# Reading the interface of an Ephrin-A1 minibinder

The target is mouse Ephrin-A1: ADRHIVFWNSSNPKFREEDYTVHVQLNDYLDIICPHYEDDSVADAAMERYTLYMVEHQEYVACQPQSKDQVRWNCNRPSAKHGPEKLSEKFQRFTPFILGKEFKEGHSYYYISKPIYHQESQCLKLKVTVNGKITHNPQAHVNPQEKRLQADDPEVQVLHSIGYS

The starting minibinder is: DDDDEDELEWMKNQMRQLQQRLLEIIADGGSDSERKLRRLLREIAAFARYMRAFLRRIARSRAAAQ

Co-folded model of the target and the binder:
């Protein structure tokens, strides 16, 4: 199993990309690293702090969570003496306890943040895709109808859907 | 090995998440705090059983390698 790392701060250029996406396999780990400042050169009021949410696609597009129940972690200790705090996810299909999160192959999961005290005009958001098996039935999948590619284009339907796994 | 270390690191982070939830329940003090606390205590117990099972599997793996 692999461990993936995302640094959650406004300086990370990946967040300026339209669809920052991390691809994982089932049972991989992801560490989302909170902002952390080791010295006194950054004023406390300027330190970035975030509430991290796991949300549905609509909320990810809008960069707006629906409820406090979606909170996954509070990045609110940017000067912790032990180093940066983090949210660690394991992308397991089944969890050993009720509050654990279950993840499915072929599905995507979405994280967004809201600043706690600082101003932030940029929406920091992340898509995580759990790689899955590709079916040989290309018709029922999520992507064919959202694009300008028409469902009745036979070349696109066959080749595009099974071209790579 | 490396998978065991990743799992241990993940387990430590889960304990921090449980601690944060406890502190939130205490700070909120709302009408459902008792119910939320009981639910959280059940989760802590389940997680402790998971940790114990993990440690036993590691011990068995090391004994088999001798």
């Amino acid at each position: 199993a692999d461990r993936h790392i995302v640094f959650w701060n406004s300086s990370n250029p990946k967040f300026r990309e339209e669809d920052y996406t991390v691809h994982v396999q089932l049972n991989d780990y992801l560490d989302i690293i909170c902002p952390h400042y080791e010295d006194d050169s950054v004023a406390d009021a300027a330190m970035e702090r975030y509430t991290l949410y796991m949300v549905e696609h609509q909320e990810y597009v809008a960069c707006q969570p629906q409820s406090k129940d979606q909170v996954r972690w509070n990045c609110n200790r940017p000067s912790a003496k032990h180093g940066p705090e983090k949210l660690s996810e394991k992308f397991q299909r089944f969890t050993p306890f009720i509050l654990g999160k279950e993840f499915k192959e072929g599905h995507s999961y979405y994280y967004i943040s809201k600043p706690i005290y600082h101003q932030e005009s940029q929406c920091l958001k992340l898509k995580v895709t759990v790689n899955g098996k590709i079916t040989h039935n290309p018709q029922a999948h999520v992507n064919p109808q959202e694009k300008r590619l028409q469902a009745d284009d036979p070349e696109v339907q066959v080749l595009h859907s099974i071209g790579y796994s | 090995d490396d998978d065991d270390e990743d799992e241990l690191e993940w387990m430590k982070n889960q304990m921090r998440q449980l601690q944060q939830r406890l502190l939130e329940i205490i700070a909120d003090g709302g009408s459902d705090s008792e119910r939320k606390l009981r639910r959280l205590l059940r989760e802590i117990a389940a997680f402790a059983r998971y940790m114990r099972a993990f440690l036993r599997r590691i011990a068995r793996s090391r004994a088999a390698a001798q």

Every structure and outcome here reflects a computed prediction of the interface, not a laboratory measurement.

## Helix 1 and the target strand around S88

Binder W10 rests against the target's Y29, S88, E89, K90 and F97, while binder N13 hydrogen-bonds to the target backbone at K86 and S88. What does W10Y/N13S do?

It is predicted to impair binding. Y10 gains a hydrogen bond to target Q92 but leaves S88 and F97, and S13 loses the bond to K86. The smaller side chains probably cover this strand less fully.

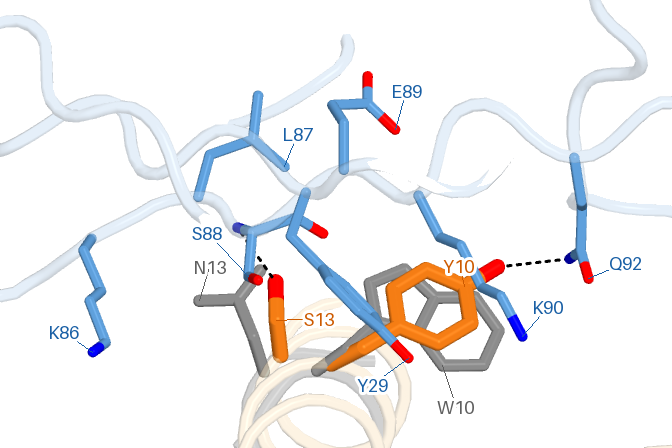
W10Y/N13S near target Y29, K86, S88 and Q92, with the old binder laid onto the new pose, old side chains gray, new ones orange and target residues blue. Only one of the repeated predictions is pictured each time, with dashes for its possible hydrogen bonds; the text counts only contacts that most of the models share.

What if the same tryptophan and backbone-bonding asparagine are replaced through W10N/N13L?

Predicted binding is greatly impaired relative to the starting design. The binder cannot be placed reliably, so its new contacts are unknown. Removing both the aromatic ring and the amide at position 13 plausibly leaves too little to hold the strand.

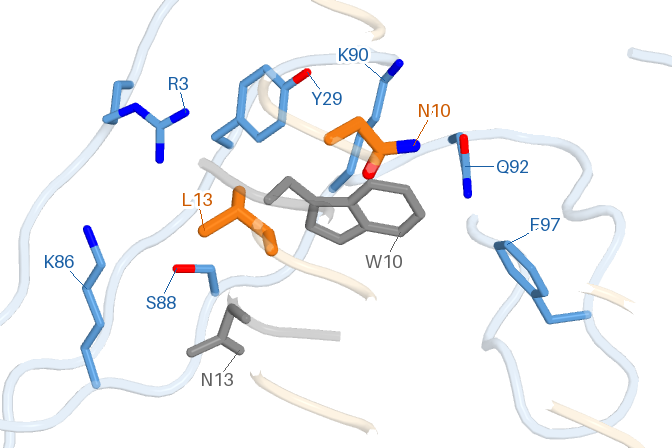
W10N/N13L with target Y29, K86, S88, K90 and F97.

On helix 2, binder A46 only grazes target P96 and F97. How does W10M/A46W fare, enlarging that residue while taking the ring away from target Y29 and K90?

This variant is also predicted to impair binding severely, and it yields no dependable pose. Methionine may be a poor substitute for a flat ring, or W46 may crowd the target loop.

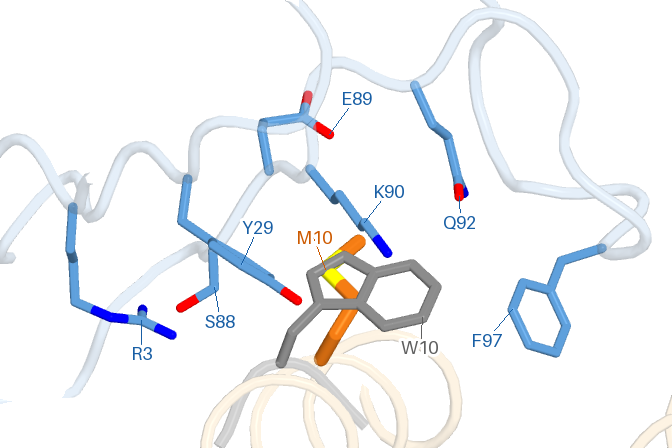
W10M with target Y29, S88, E89, K90 and F97.

## Polar contacts along both helices

Binder E7 hydrogen-bonds to target Y29 and forms a salt bridge with K90, while binder E43 bonds to the target backbone at I98 and L99. What follows from E7W/E43Y?

The pair is predicted to impair binding. W7 touches K90 without a salt bridge, and Y43 trades its backbone bonds for a bond to target Q145, also contacting L99 and L149. The added aromatic surface apparently fails to replace what the carboxylates supply.

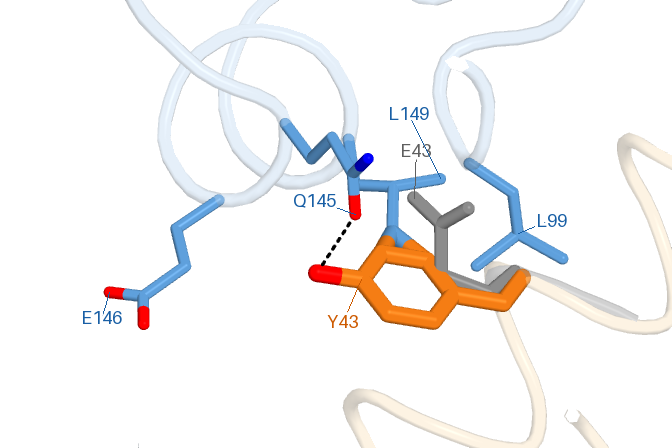
E43Y near target L99, Q145 and L149, with the old binder laid onto the new pose.

Binder E9 lies against target R3 and pairs with K86, much as E7 pairs with K90. What happens with E7L/E9Y?

Modelled binding is impaired. L7 still touches K90 and Y9 meets target S88, but neither can form a salt bridge. This suggests that the target's lysines favor acidic partners.

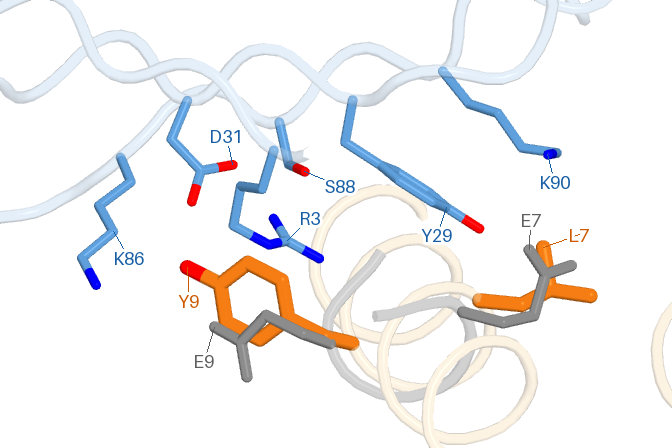
E7L/E9Y with target R3, Y29, K86, S88 and K90.

Binder R21 sits near the like charge of target R72, and binder N13 bonds to the backbone of target K86 and S88. How does N13L/R21I compare with the starting design?

The prediction is impaired binding. I21 makes no lasting target contact, and L13 touches K86 and S88 without hydrogen-bonding to them. Any relief of repulsion seems outweighed, perhaps by the missing amide and the accompanying loss of binder E9's salt bridge.

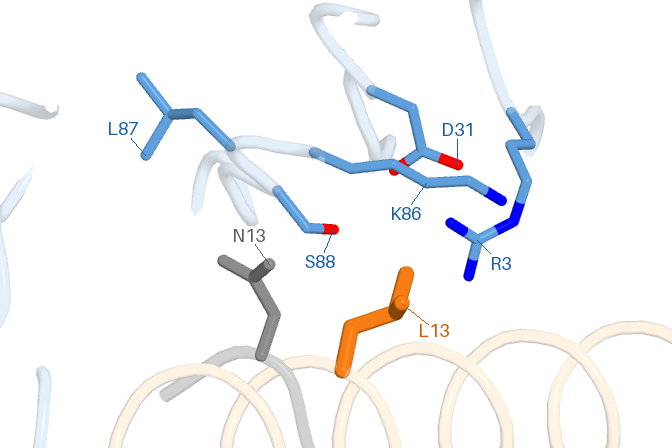
N13L with target K86, L87 and S88.

## The W73 surface and the F97 loop

Binder Q20 leans on target W73 and bonds to the N74 backbone, while binder E43 holds the backbone of target I98 and L99. What is the effect of Q20Y/E43I?

These mutations are predicted to impair binding. Y20 finds new hydrogen bonds to target R77 and E85, and I43 stays against I98 and L99. Both positions give up their backbone bonds, however, which may cost more than the new contacts repay.

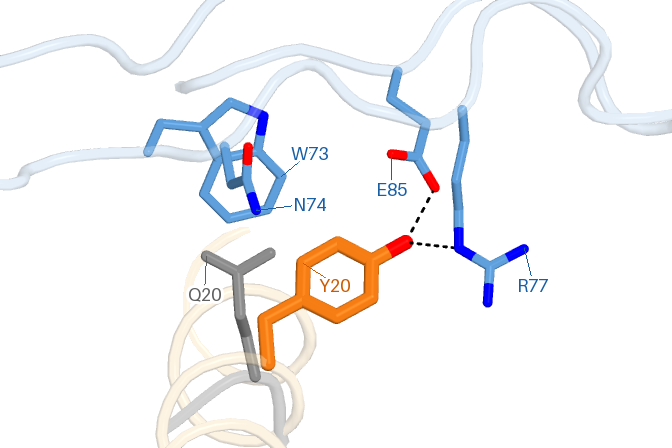
Q20Y with target W73, N74, R77 and E85.

Binder Q17 contacts target W73. What does Q17M/E43D do, given that it also shortens the acid bonded to target I98 and L99?

It is predicted to improve binding slightly and becomes the best design so far. M17 reaches target R72 and L87 as well as W73, while D43 keeps the backbone bonds and touches F97. Better nonpolar contact with the carboxylate preserved is a likely reason, though neither mutation is tested alone.

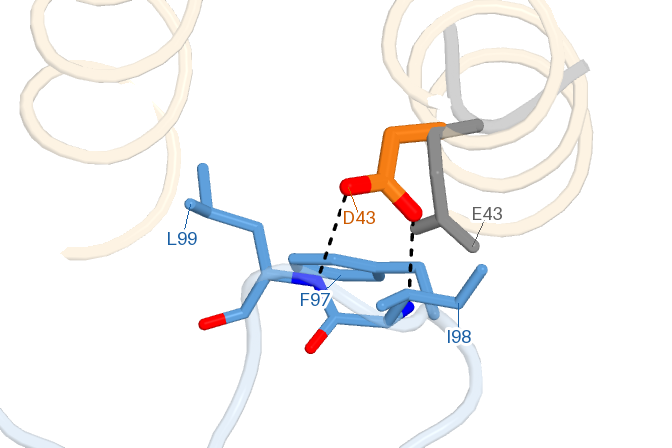
E43D with target F97, I98 and L99.

Binder D28 has no persistent target partner, and binder F47 lies against target F97. How does adding D28E/F47L turn out?

Predicted binding improves, and both mutations are carried forward. E28 just brushes target K68, and L47 keeps the contact with F97. Leucine might fit the loop more comfortably, but the contacts do not clearly explain the gain.

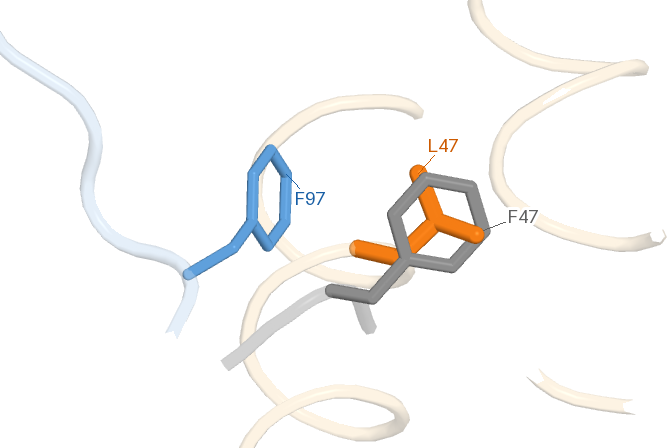
F47L with target F97.

In this design, binder E9 pairs with target K86, and binder D43 bonds to the backbone of target I98 and L99. What about E9W/D43Y?

A large impairment of binding is predicted, with no trustworthy placement of the binder. As in earlier variants that remove these acids, lost polar contacts are a plausible cause, and the bulky rings may add crowding.

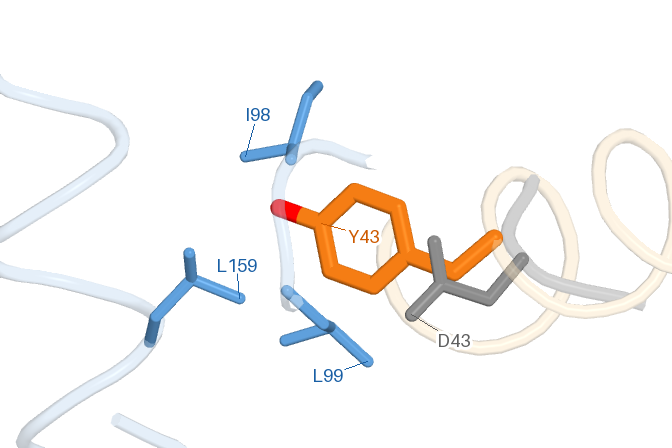
D43Y near target I98, L99 and L159, with the old binder laid onto the new pose.

## Helix 1 beside K68, W73 and K90

Binder Q20 contacts target W73 and N74, bonding to the latter's backbone, and binder E28 skims target K68. Does Q20M/E28W change anything?

Predicted binding is essentially unchanged, so the variant is not kept. M20 retains both neighbors without the hydrogen bond, and W28 settles against K68. Either that bond matters little or the new contacts offset its loss.

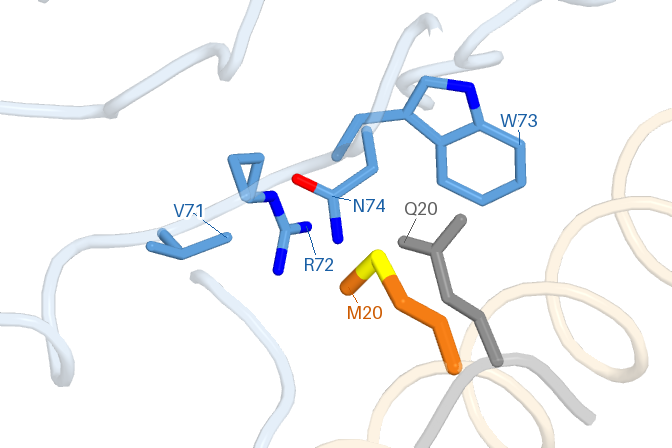
Q20M with target V71, R72, W73 and N74.

E7D/E28W shortens the binder acid that engages target Y29 and K90, and again replaces the glutamate near target K68. What results?

Binding is predicted to stay about the same, and the best design so far stands. D7 preserves both the hydrogen bond and the salt bridge, while W28 finds no stable contact this time. At position 7, charge appears to matter more than length.

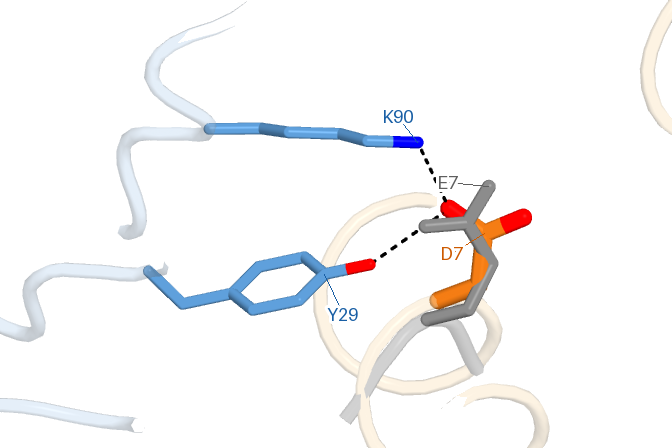
E7D with target Y29 and K90.

Binder M17 now rests on target W73 and L87, one turn from binder Q20 and its bond to target N74. How does M17D/Q20M fare?

It is predicted to impair binding. D17 forms a salt bridge with target R72 but loses L87, and M20 touches only W73. Since Q20M is tolerated alongside E28W, suspicion falls on D17: stripping water from a charge beside an aromatic ring may cost more than the salt bridge returns.

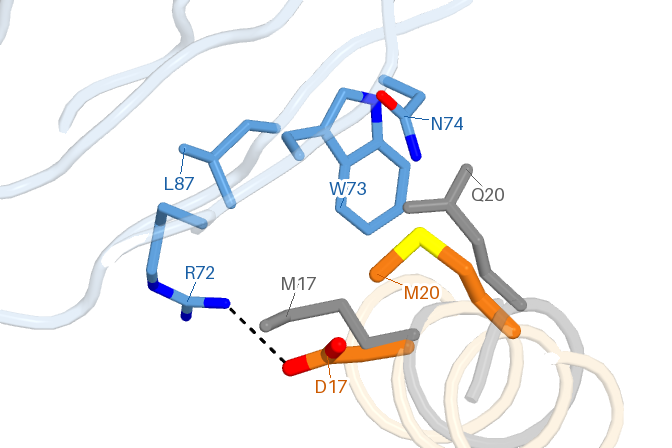
M17D/Q20M with target R72, W73, N74 and L87.

Binder E24 makes only glancing contact with target N74, and binder S61, on helix 2, has no regular target contact. What does E24Q/S61Q bring?

The variant is predicted to improve binding and is kept. Q24 lightly touches target K68 and V71, and Q61 still has no lasting partner. Elsewhere, binder N13 reaches target W73, and binder R16 pairs with target E85 while nearing the like charge of R77. The helix may settle differently, but the mutated residues' own contacts offer little explanation.

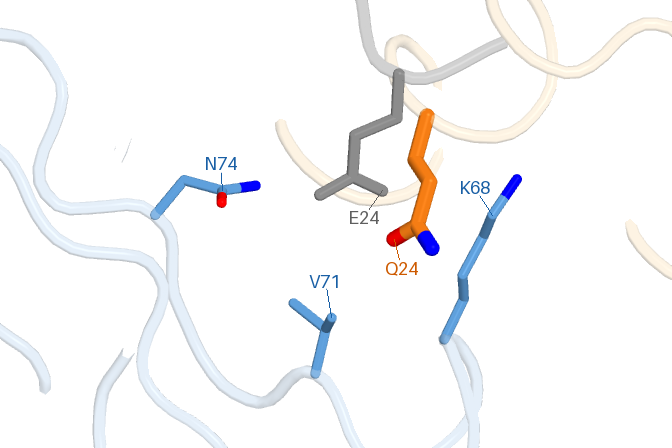
E24Q with target K68, V71 and N74.

## The whole interface

The best design overall carries Q17M/E24Q/D28E/E43D/F47L/S61Q, which together are predicted to improve binding greatly over the start: DDDDEDELEWMKNQMRMLQQRLLQIIAEGGSDSERKLRRLLRDIAALARYMRAFLRRIARQRAAAQ

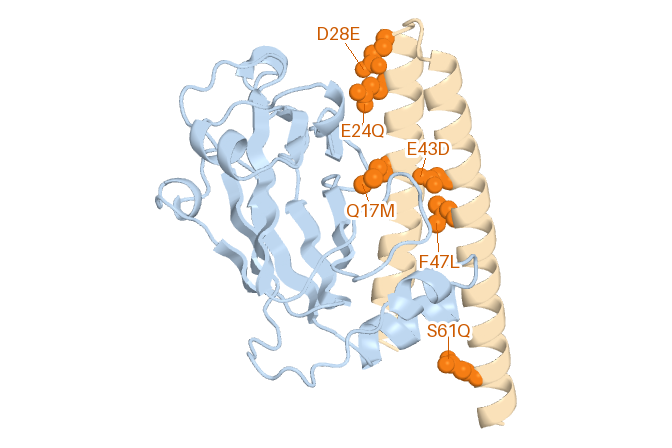
The final complex, with the target pale blue, the binder pale orange and side chains that differ from the start as orange spheres.

Along the target's K86 to K90 strand, the predictions favor a binder with a broad aromatic ring at W10 and a backbone-bonding amide at N13. Acids at binder positions 6, 7 and 9 complement target R3, K90 and K86, respectively, and either acid appears to serve at 7.

Beside target W73, they favor methionine over aspartate at binder position 17 and allow glutamine or methionine at 20. The target's F97 to L99 loop appears to want a carboxylate at binder position 43 for its backbone, with a nonpolar neighbor such as binder L47 against F97.

The predictions argue against shrinking W10, replacing N13, or exchanging the acids at 7, 9 and 43 for hydrophobic or aromatic side chains, even when new contacts appear. Because every variant changes two residues, these preferences for individual positions remain inferences.